# Single substitutions in a nanobody designed against an HPt domain-containing protein

The starting design was a 118-residue nanobody (VHH) modelled against a largely helical HPt domain-containing protein from Nitrososphaerota. All structures, and every gain, loss or tie in binding, were computed rather than measured.

Target sequence: MGKGILNFMNSLLAGKFAEAERSLERMEKKSKTPEERRVIHALRGLLNAYQLDDRDSLIYRIFMDADPQENAREVLKALELHLKQLDKGSDGYFEAWSFILKNIKSLPIPHRLRAENQEEAS

Starting nanobody: QVQLQESGGGLVQPGGSLRLSCAASGSIRSLIGIGWYRQVPGKERELVATIPLQAYPVFADSARGRFTISRGNAKNTVYLQMNNLKPEDTAVYYCWSLSLRGGIRETWGQGTQVTVSS

Backbone model:
Amino acid sequence: MGKGILNFMNSLLAGKFAEAERSLERMEKKSKTPEERRVIHALRGLLNAYQLDDRDSLIYRIFMDADPQENAREVLKALELHLKQLDKGSDGYFEAWSFILKNIKSLPIPHRLRAENQEEAS
Amino acid sequence: QVQLQESGGGLVQPGGSLRLSCAASGSIRSLIGIGWYRQVPGKERELVATIPLQAYPVFADSARGRFTISRGNAKNTVYLQMNNLKPEDTAVYYCWSLSLRGGIRETWGQGTQVTVSS
Repeated sequence: MGKGILNFMNSLLAGKFAEAERSLERMEKKSKTPEERRVIHALRGLLNAYQLDDRDSLIYRIFMDADPQENAREVLKALELHLKQLDKGSDGYFEAWSFILKNIKSLPIPHRLRAENQEEAS
Repeated sequence: QVQLQESGGGLVQPGGSLRLSCAASGSIRSLIGIGWYRQVPGKERELVATIPLQAYPVFADSARGRFTISRGNAKNTVYLQMNNLKPEDTAVYYCWSLSLRGGIRETWGQGTQVTVSS
């Protein structure tokens, strides 16, 4: 699950949307539990928001704003403070987000930022 | 900034139900969390229910099983359905949100009174 999430995010942030979609489809085919389907739901939301350039989305605020690492730290901290009352099991949607945020250093610079930098340098 | 406005409070008998609404002035898709706190006079605000990252709802022990939290068809509304209300549920209920705009920002509504009494 975690390696699949990183592969998906690498493709997504590189702007390789067909590869990201195929990665998500492979994970979806392998999913067997409600928790795993909740992970897929989170990733599909990320795909849609980034592919459509949805500036209102949280993914945009985290990855495309000034300091993605600081943003990820702040969001994780805020979530932990407000999720302490989860009783049993885990929510795959939250787990997917938490995993992505904890691994933000290993993700590439979003391709939309690279495109903007290339236009500026031109 | 997101602005929050609650509605739906009022007087209800024990065992009754009440639905609170929270209208946000902007999209709730960008919020880290949105939900409800309540405050009894002389006490601190306490969490009732929240939807972090539009994920699985989280409830206080006193609310679990009796309350549900949901989003409206419009992107900007959150509801708190309160069933089997008890006198100890009497409080001012506040809509609350966390956002990321150059840092973590907390926003509170004005509050709506819920009174559970015969």

Residues are numbered sequentially along each chain, not by an antibody scheme. In CDR1, R29 formed salt bridges with target D54 and D56, and I32 lay against target V75 and L79. In CDR2, L53 met target L79 and W97, while A55, Y56 and V58 covered the region around target L86 and Y93. In CDR3, W96 rested on target H82, L100 on R61, I62 and N71, and I104 on E74.

Each mutant carried one substitution in the baseline, the best design up to that point.

## I32A

The predicted affinity conferred by I32A fell far below that of the baseline. In CDR1, I32 had covered a hydrophobic helical patch at target V75 and L79, whereas the mutant could not be placed reliably. Alanine's methyl group was probably too short to reach this patch.

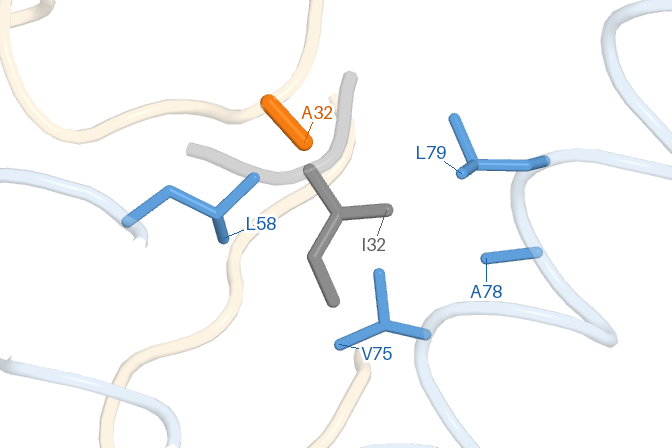
I32A near target L58, V75, A78 and L79, with the old side chain gray, the new one orange and target residues blue. Each close-up shows one of several predicted models, with close polar atoms joined by dashes; the text goes by what most predictions agree on, which may be fewer bonds.

## Q54W

Following Q54W, the binder was predicted to bind much less tightly. Q54 in CDR2 had only grazed target Y93, and the tryptophan mutant had no dependable pose. So light a contact did not explain so large a loss.

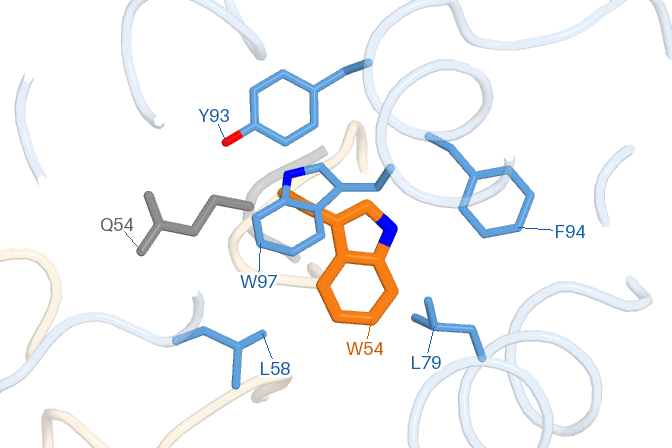
Q54W overlaid on the baseline pose, near target L58, L79, Y93, F94 and W97.

## I104N

Per the model, I104N probably impaired recognition of the target. The CDR3 isoleucine had leaned against target E74, and no trustworthy arrangement emerged with asparagine. A polar amide may be a poor match for the aliphatic stem of that glutamate.

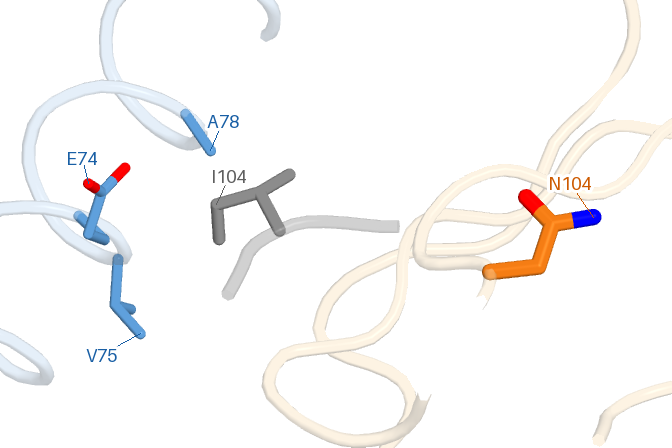
I104N overlaid on the baseline pose, near target E74, V75 and A78.

## L100Q

In this model, L100Q appeared to leave the binder worse at binding. L100 in CDR3 had nestled among target R61, I62 and N71, but the mutant's placement was uncertain. Despite its polar members, this site plausibly favored leucine because I62 and the arginine stem offer nonpolar surface.

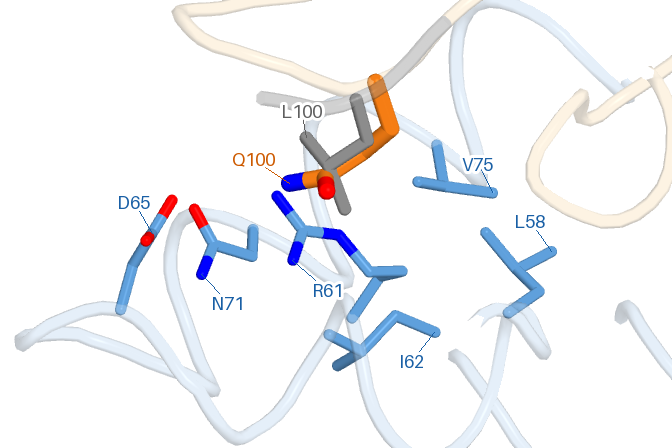
L100Q near target R61, I62, N71 and V75.

## I32F

With I32F, computed affinity decreased sharply relative to the baseline. Isoleucine's fit against target V75 and L79 gave way to an unresolved pose. Phenylalanine is also hydrophobic, so together with the alanine result this suggested a requirement for size and shape.

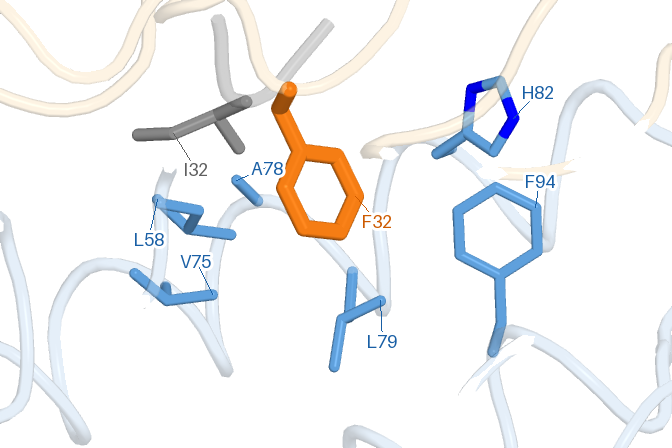
I32F near target V75, A78, L79, H82 and F94.

## Q54R

Q54R was predicted to destabilize the complex greatly. The glutamine had made only a glancing contact with target Y93, and the arginine mutant yielded no credible pose. Arginine and tryptophan are both larger than glutamine, but the contacts did not establish crowding as the cause.

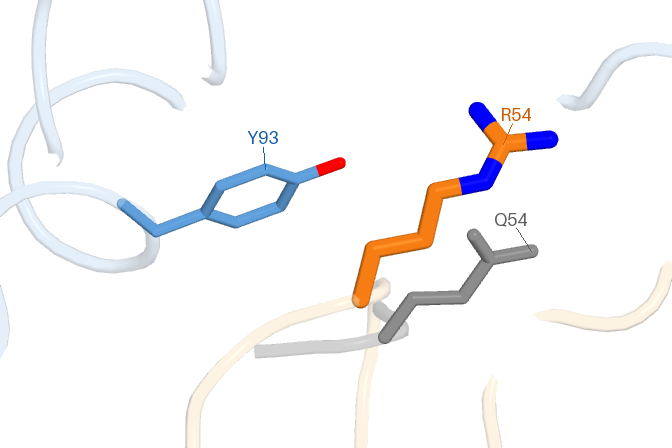
Q54R overlaid on the baseline pose, near target Y93.

## I104V

The predicted affinity conferred by I104V exceeded that of the baseline. Valine kept the contact with target E74, and in CDR1, R29 gained packing against target D56. Valine retains isoleucine's nonpolar, β-branched character with one carbon fewer, which may have let CDR3 settle better against the helix. This mutant became the baseline.

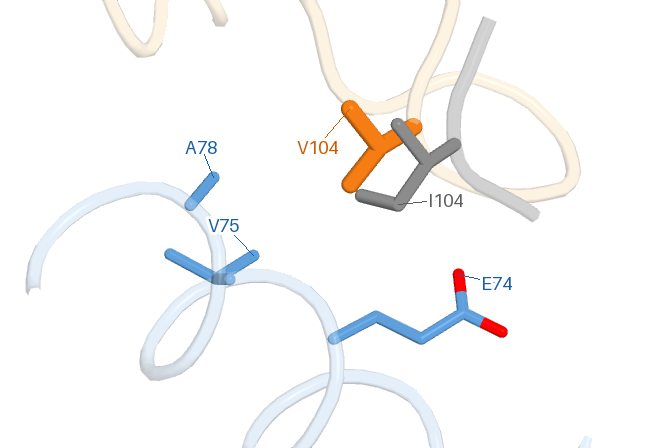
I104V near target E74, V75 and A78.

## Q54G

Following Q54G, the binder was expected to bind far less tightly. In the updated baseline, Q54 lay against target Y93 and made a backbone hydrogen bond to target R38. The glycine mutant could not be positioned with confidence. Since smaller and larger replacements all fared badly, bulk alone was an insufficient explanation, and glutamine may have supported the shape of CDR2.

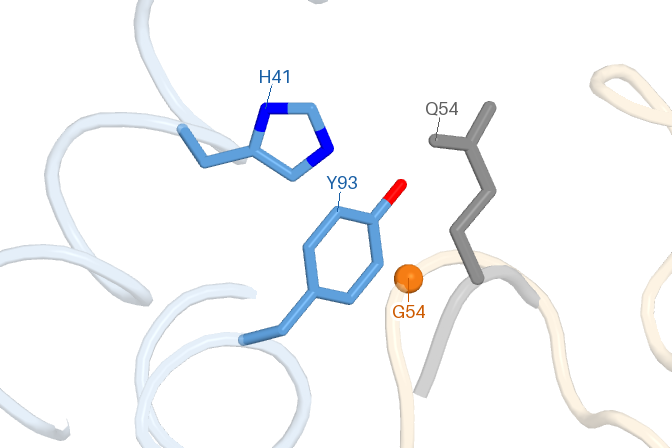
Q54G overlaid on the baseline pose, near target H41 and Y93.

## R29S

Per the model, R29S probably impaired recognition. R29 had lain against the target's acidic loop, forming salt bridges with D54 and D56, whereas serine merely brushed D56. The loss was consistent with this loop needing a long, positively charged partner.

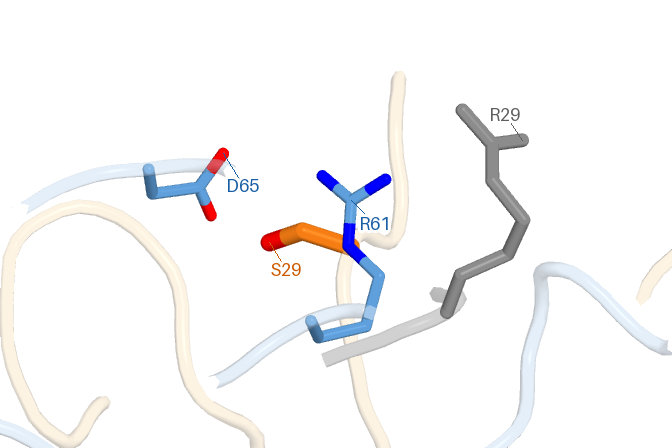
R29S near target R61 and D65, with the baseline binder overlaid on the mutant's pose.

## P57L

In this model, P57L appeared to leave the binder much worse at binding. P57 in CDR2 had no persistent target contact, yet the leucine mutant lacked a reliable pose. The contacts offered no explanation, although proline's backbone restraint may have held neighboring Y56 and V58 in place.

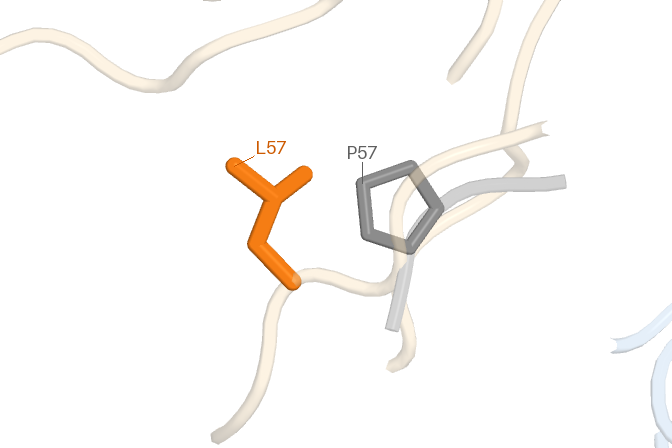
P57L overlaid on the baseline pose, with no target residue close enough to be drawn.

## P52V

With P52V, computed affinity increased greatly relative to the baseline. The CDR2 proline had rested on target H82, while valine engaged target L79 and L83. A branched aliphatic side chain probably suited these leucines better, and removing the proline ring may have let the loop adjust.

Elsewhere, framework Y37 gained a hydrogen bond to target H82, R29 gained a backbone-to-backbone hydrogen bond with target L58, and S27 settled against target D56. Contacts of Y56 with target R38 and of L100 with target L58 were lost. The substitution was kept, making P52V/I104V the baseline.

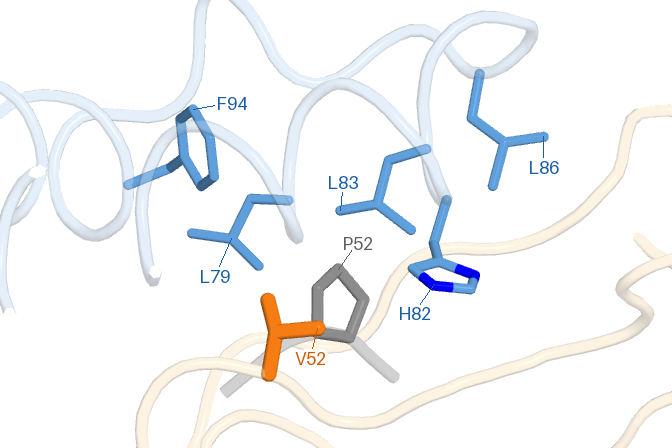
P52V near target L79, H82, L83, L86 and F94.

## R29K

R29K left the predicted stability of the complex essentially unchanged. Lysine retained the salt bridge to target D54 and the packing against D56. It lacked arginine's salt bridge to D56 and backbone bond with target L58, and S27 lost its D56 contact. Set beside serine, this suggested that reach and positive charge mattered more than the exact bonding pattern. The baseline kept R29.

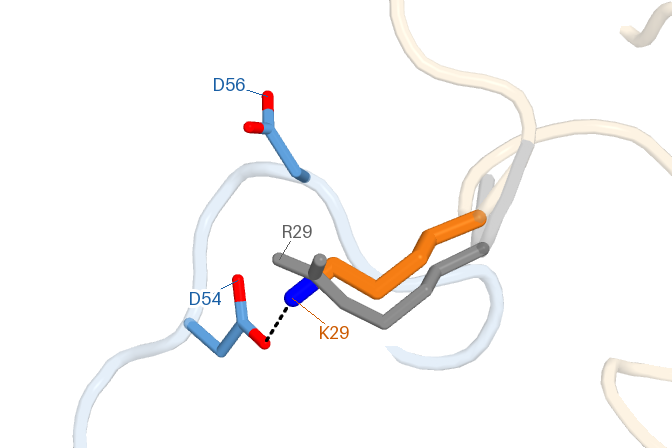
R29K near target D54 and D56.

## E106D

The predicted affinity conferred by E106D trailed that of the baseline. E106 in CDR3 had lain against target H82, but aspartate made no lasting contact. V52 also lost target L83, while Y56 picked up target K88. Because the charge was conserved, the shorter reach was the likely cause.

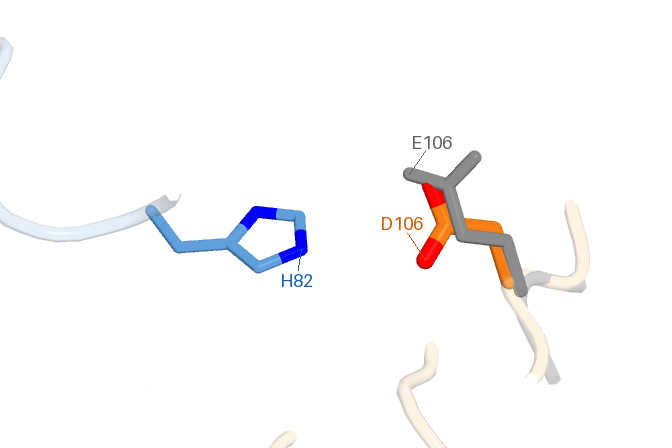
E106D near target H82.

## I32V

Following I32V, the binder was predicted to bind about as tightly as the baseline. Valine preserved the contacts with target V75 and L79, and A55 gained a backbone hydrogen bond to target Y93. Although alanine and phenylalanine had been tested on an earlier baseline, the series pointed to a preference for medium-sized, branched aliphatic residues. I32 was retained.

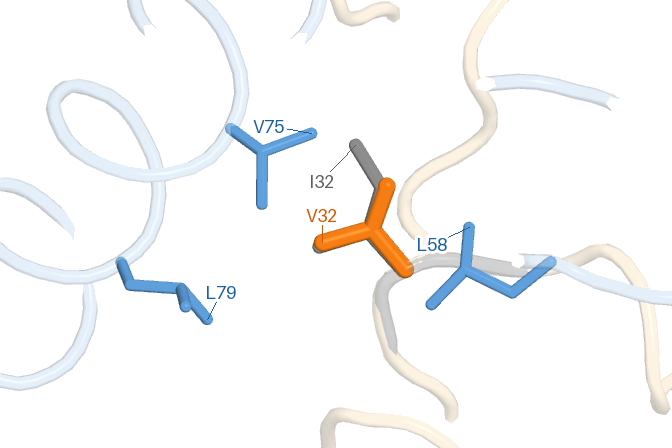
I32V near target L58, V75 and L79.

## V104H

Per the model, V104H probably impaired recognition severely. V104 had fitted against target E74 and A78, with a backbone hydrogen bond to E74. Histidine held no stable contact, and the binder shifted. I32 and V52 both left target L79, with I32 gaining A78 and V52 gaining H82 and F94, and the bond from Y37 to target H82 disappeared. The imidazole ring was presumably too bulky and polar for this site. The substitution was not kept.

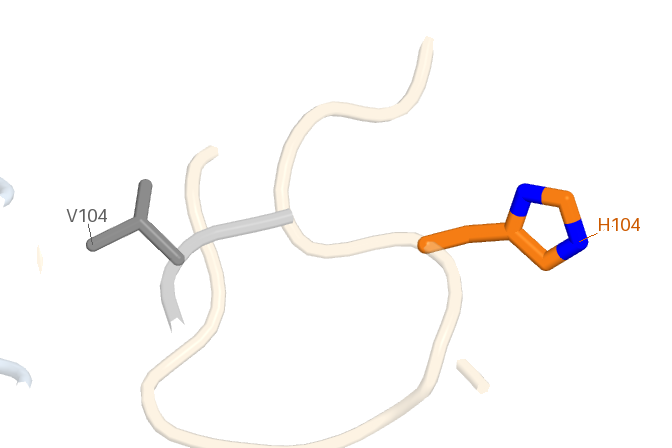
V104H with the baseline binder overlaid on the mutant's pose and no target residue close enough to be drawn.

## S30D

In this model, S30D appeared to leave the binder far worse at binding. S30 in CDR1 had shared a backbone-to-backbone hydrogen bond with target D56. Aspartate placed a negative charge near D56 and formed a salt bridge with target R61 in a shifted pose. S27 and R29 lost their packing against D56, and R29 lost its backbone bond with target L58. New contacts of L53, A55 and L98, with target L58, F94 and A78 respectively, did not compensate. Repulsion from the acidic loop probably displaced CDR1.

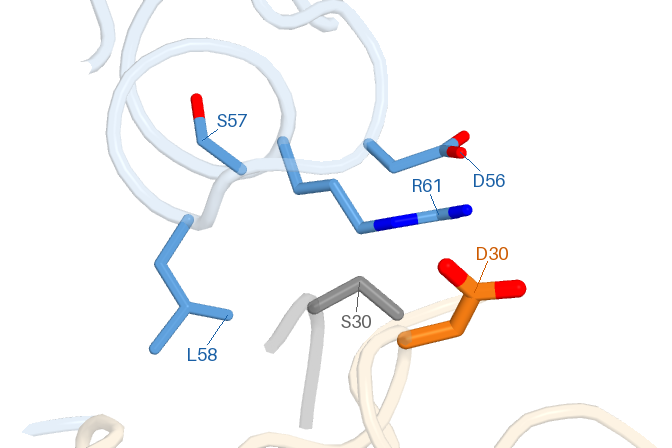
S30D near target D56, S57, L58 and R61.

## The resulting design

The best design was P52V/I104V, with a confidently modelled interface and predicted binding far better than that of the starting nanobody.

Final nanobody: QVQLQESGGGLVQPGGSLRLSCAASGSIRSLIGIGWYRQVPGKERELVATIVLQAYPVFADSARGRFTISRGNAKNTVYLQMNNLKPEDTAVYYCWSLSLRGGVRETWGQGTQVTVSS

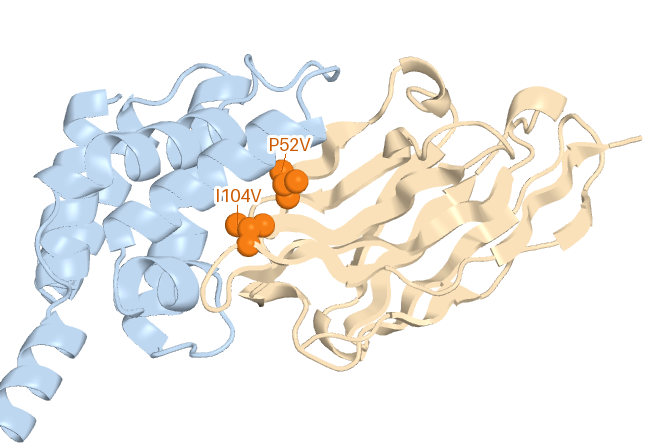
The whole final complex, with the target pale blue, the binder pale orange and the P52V and I104V side chains as orange spheres.

## What the predictions favored against this target

The predictions favored compact, branched aliphatic side chains along the target helix running from E74 to L83. That meant isoleucine or valine at binder position 32 against V75 and L79, valine at 52 against L79 and L83, and valine at 104 against E74 and A78. Leucine was preferred to glutamine at 100, beside target R61, I62 and N71. Binder L53, A55 and Y56 covered the aromatic patch of target Y93, F94 and W97, although these positions were not varied.

The target's acidic D54–D56 loop favored arginine or lysine at binder position 29, with neutral serine preferred to aspartate at 30. Target H82 was met by binder Y37, W96, L98 and E106, where glutamate's length appeared useful. Q54, which finally lay against target L58 and hydrogen-bonded to its backbone, and P57 were best left unchanged among the options tried.

The predictions argued against very small or aromatic residues at 32, polar residues at 100 and 104, shortening E106, and either removing positive charge or adding negative charge beside the acidic loop.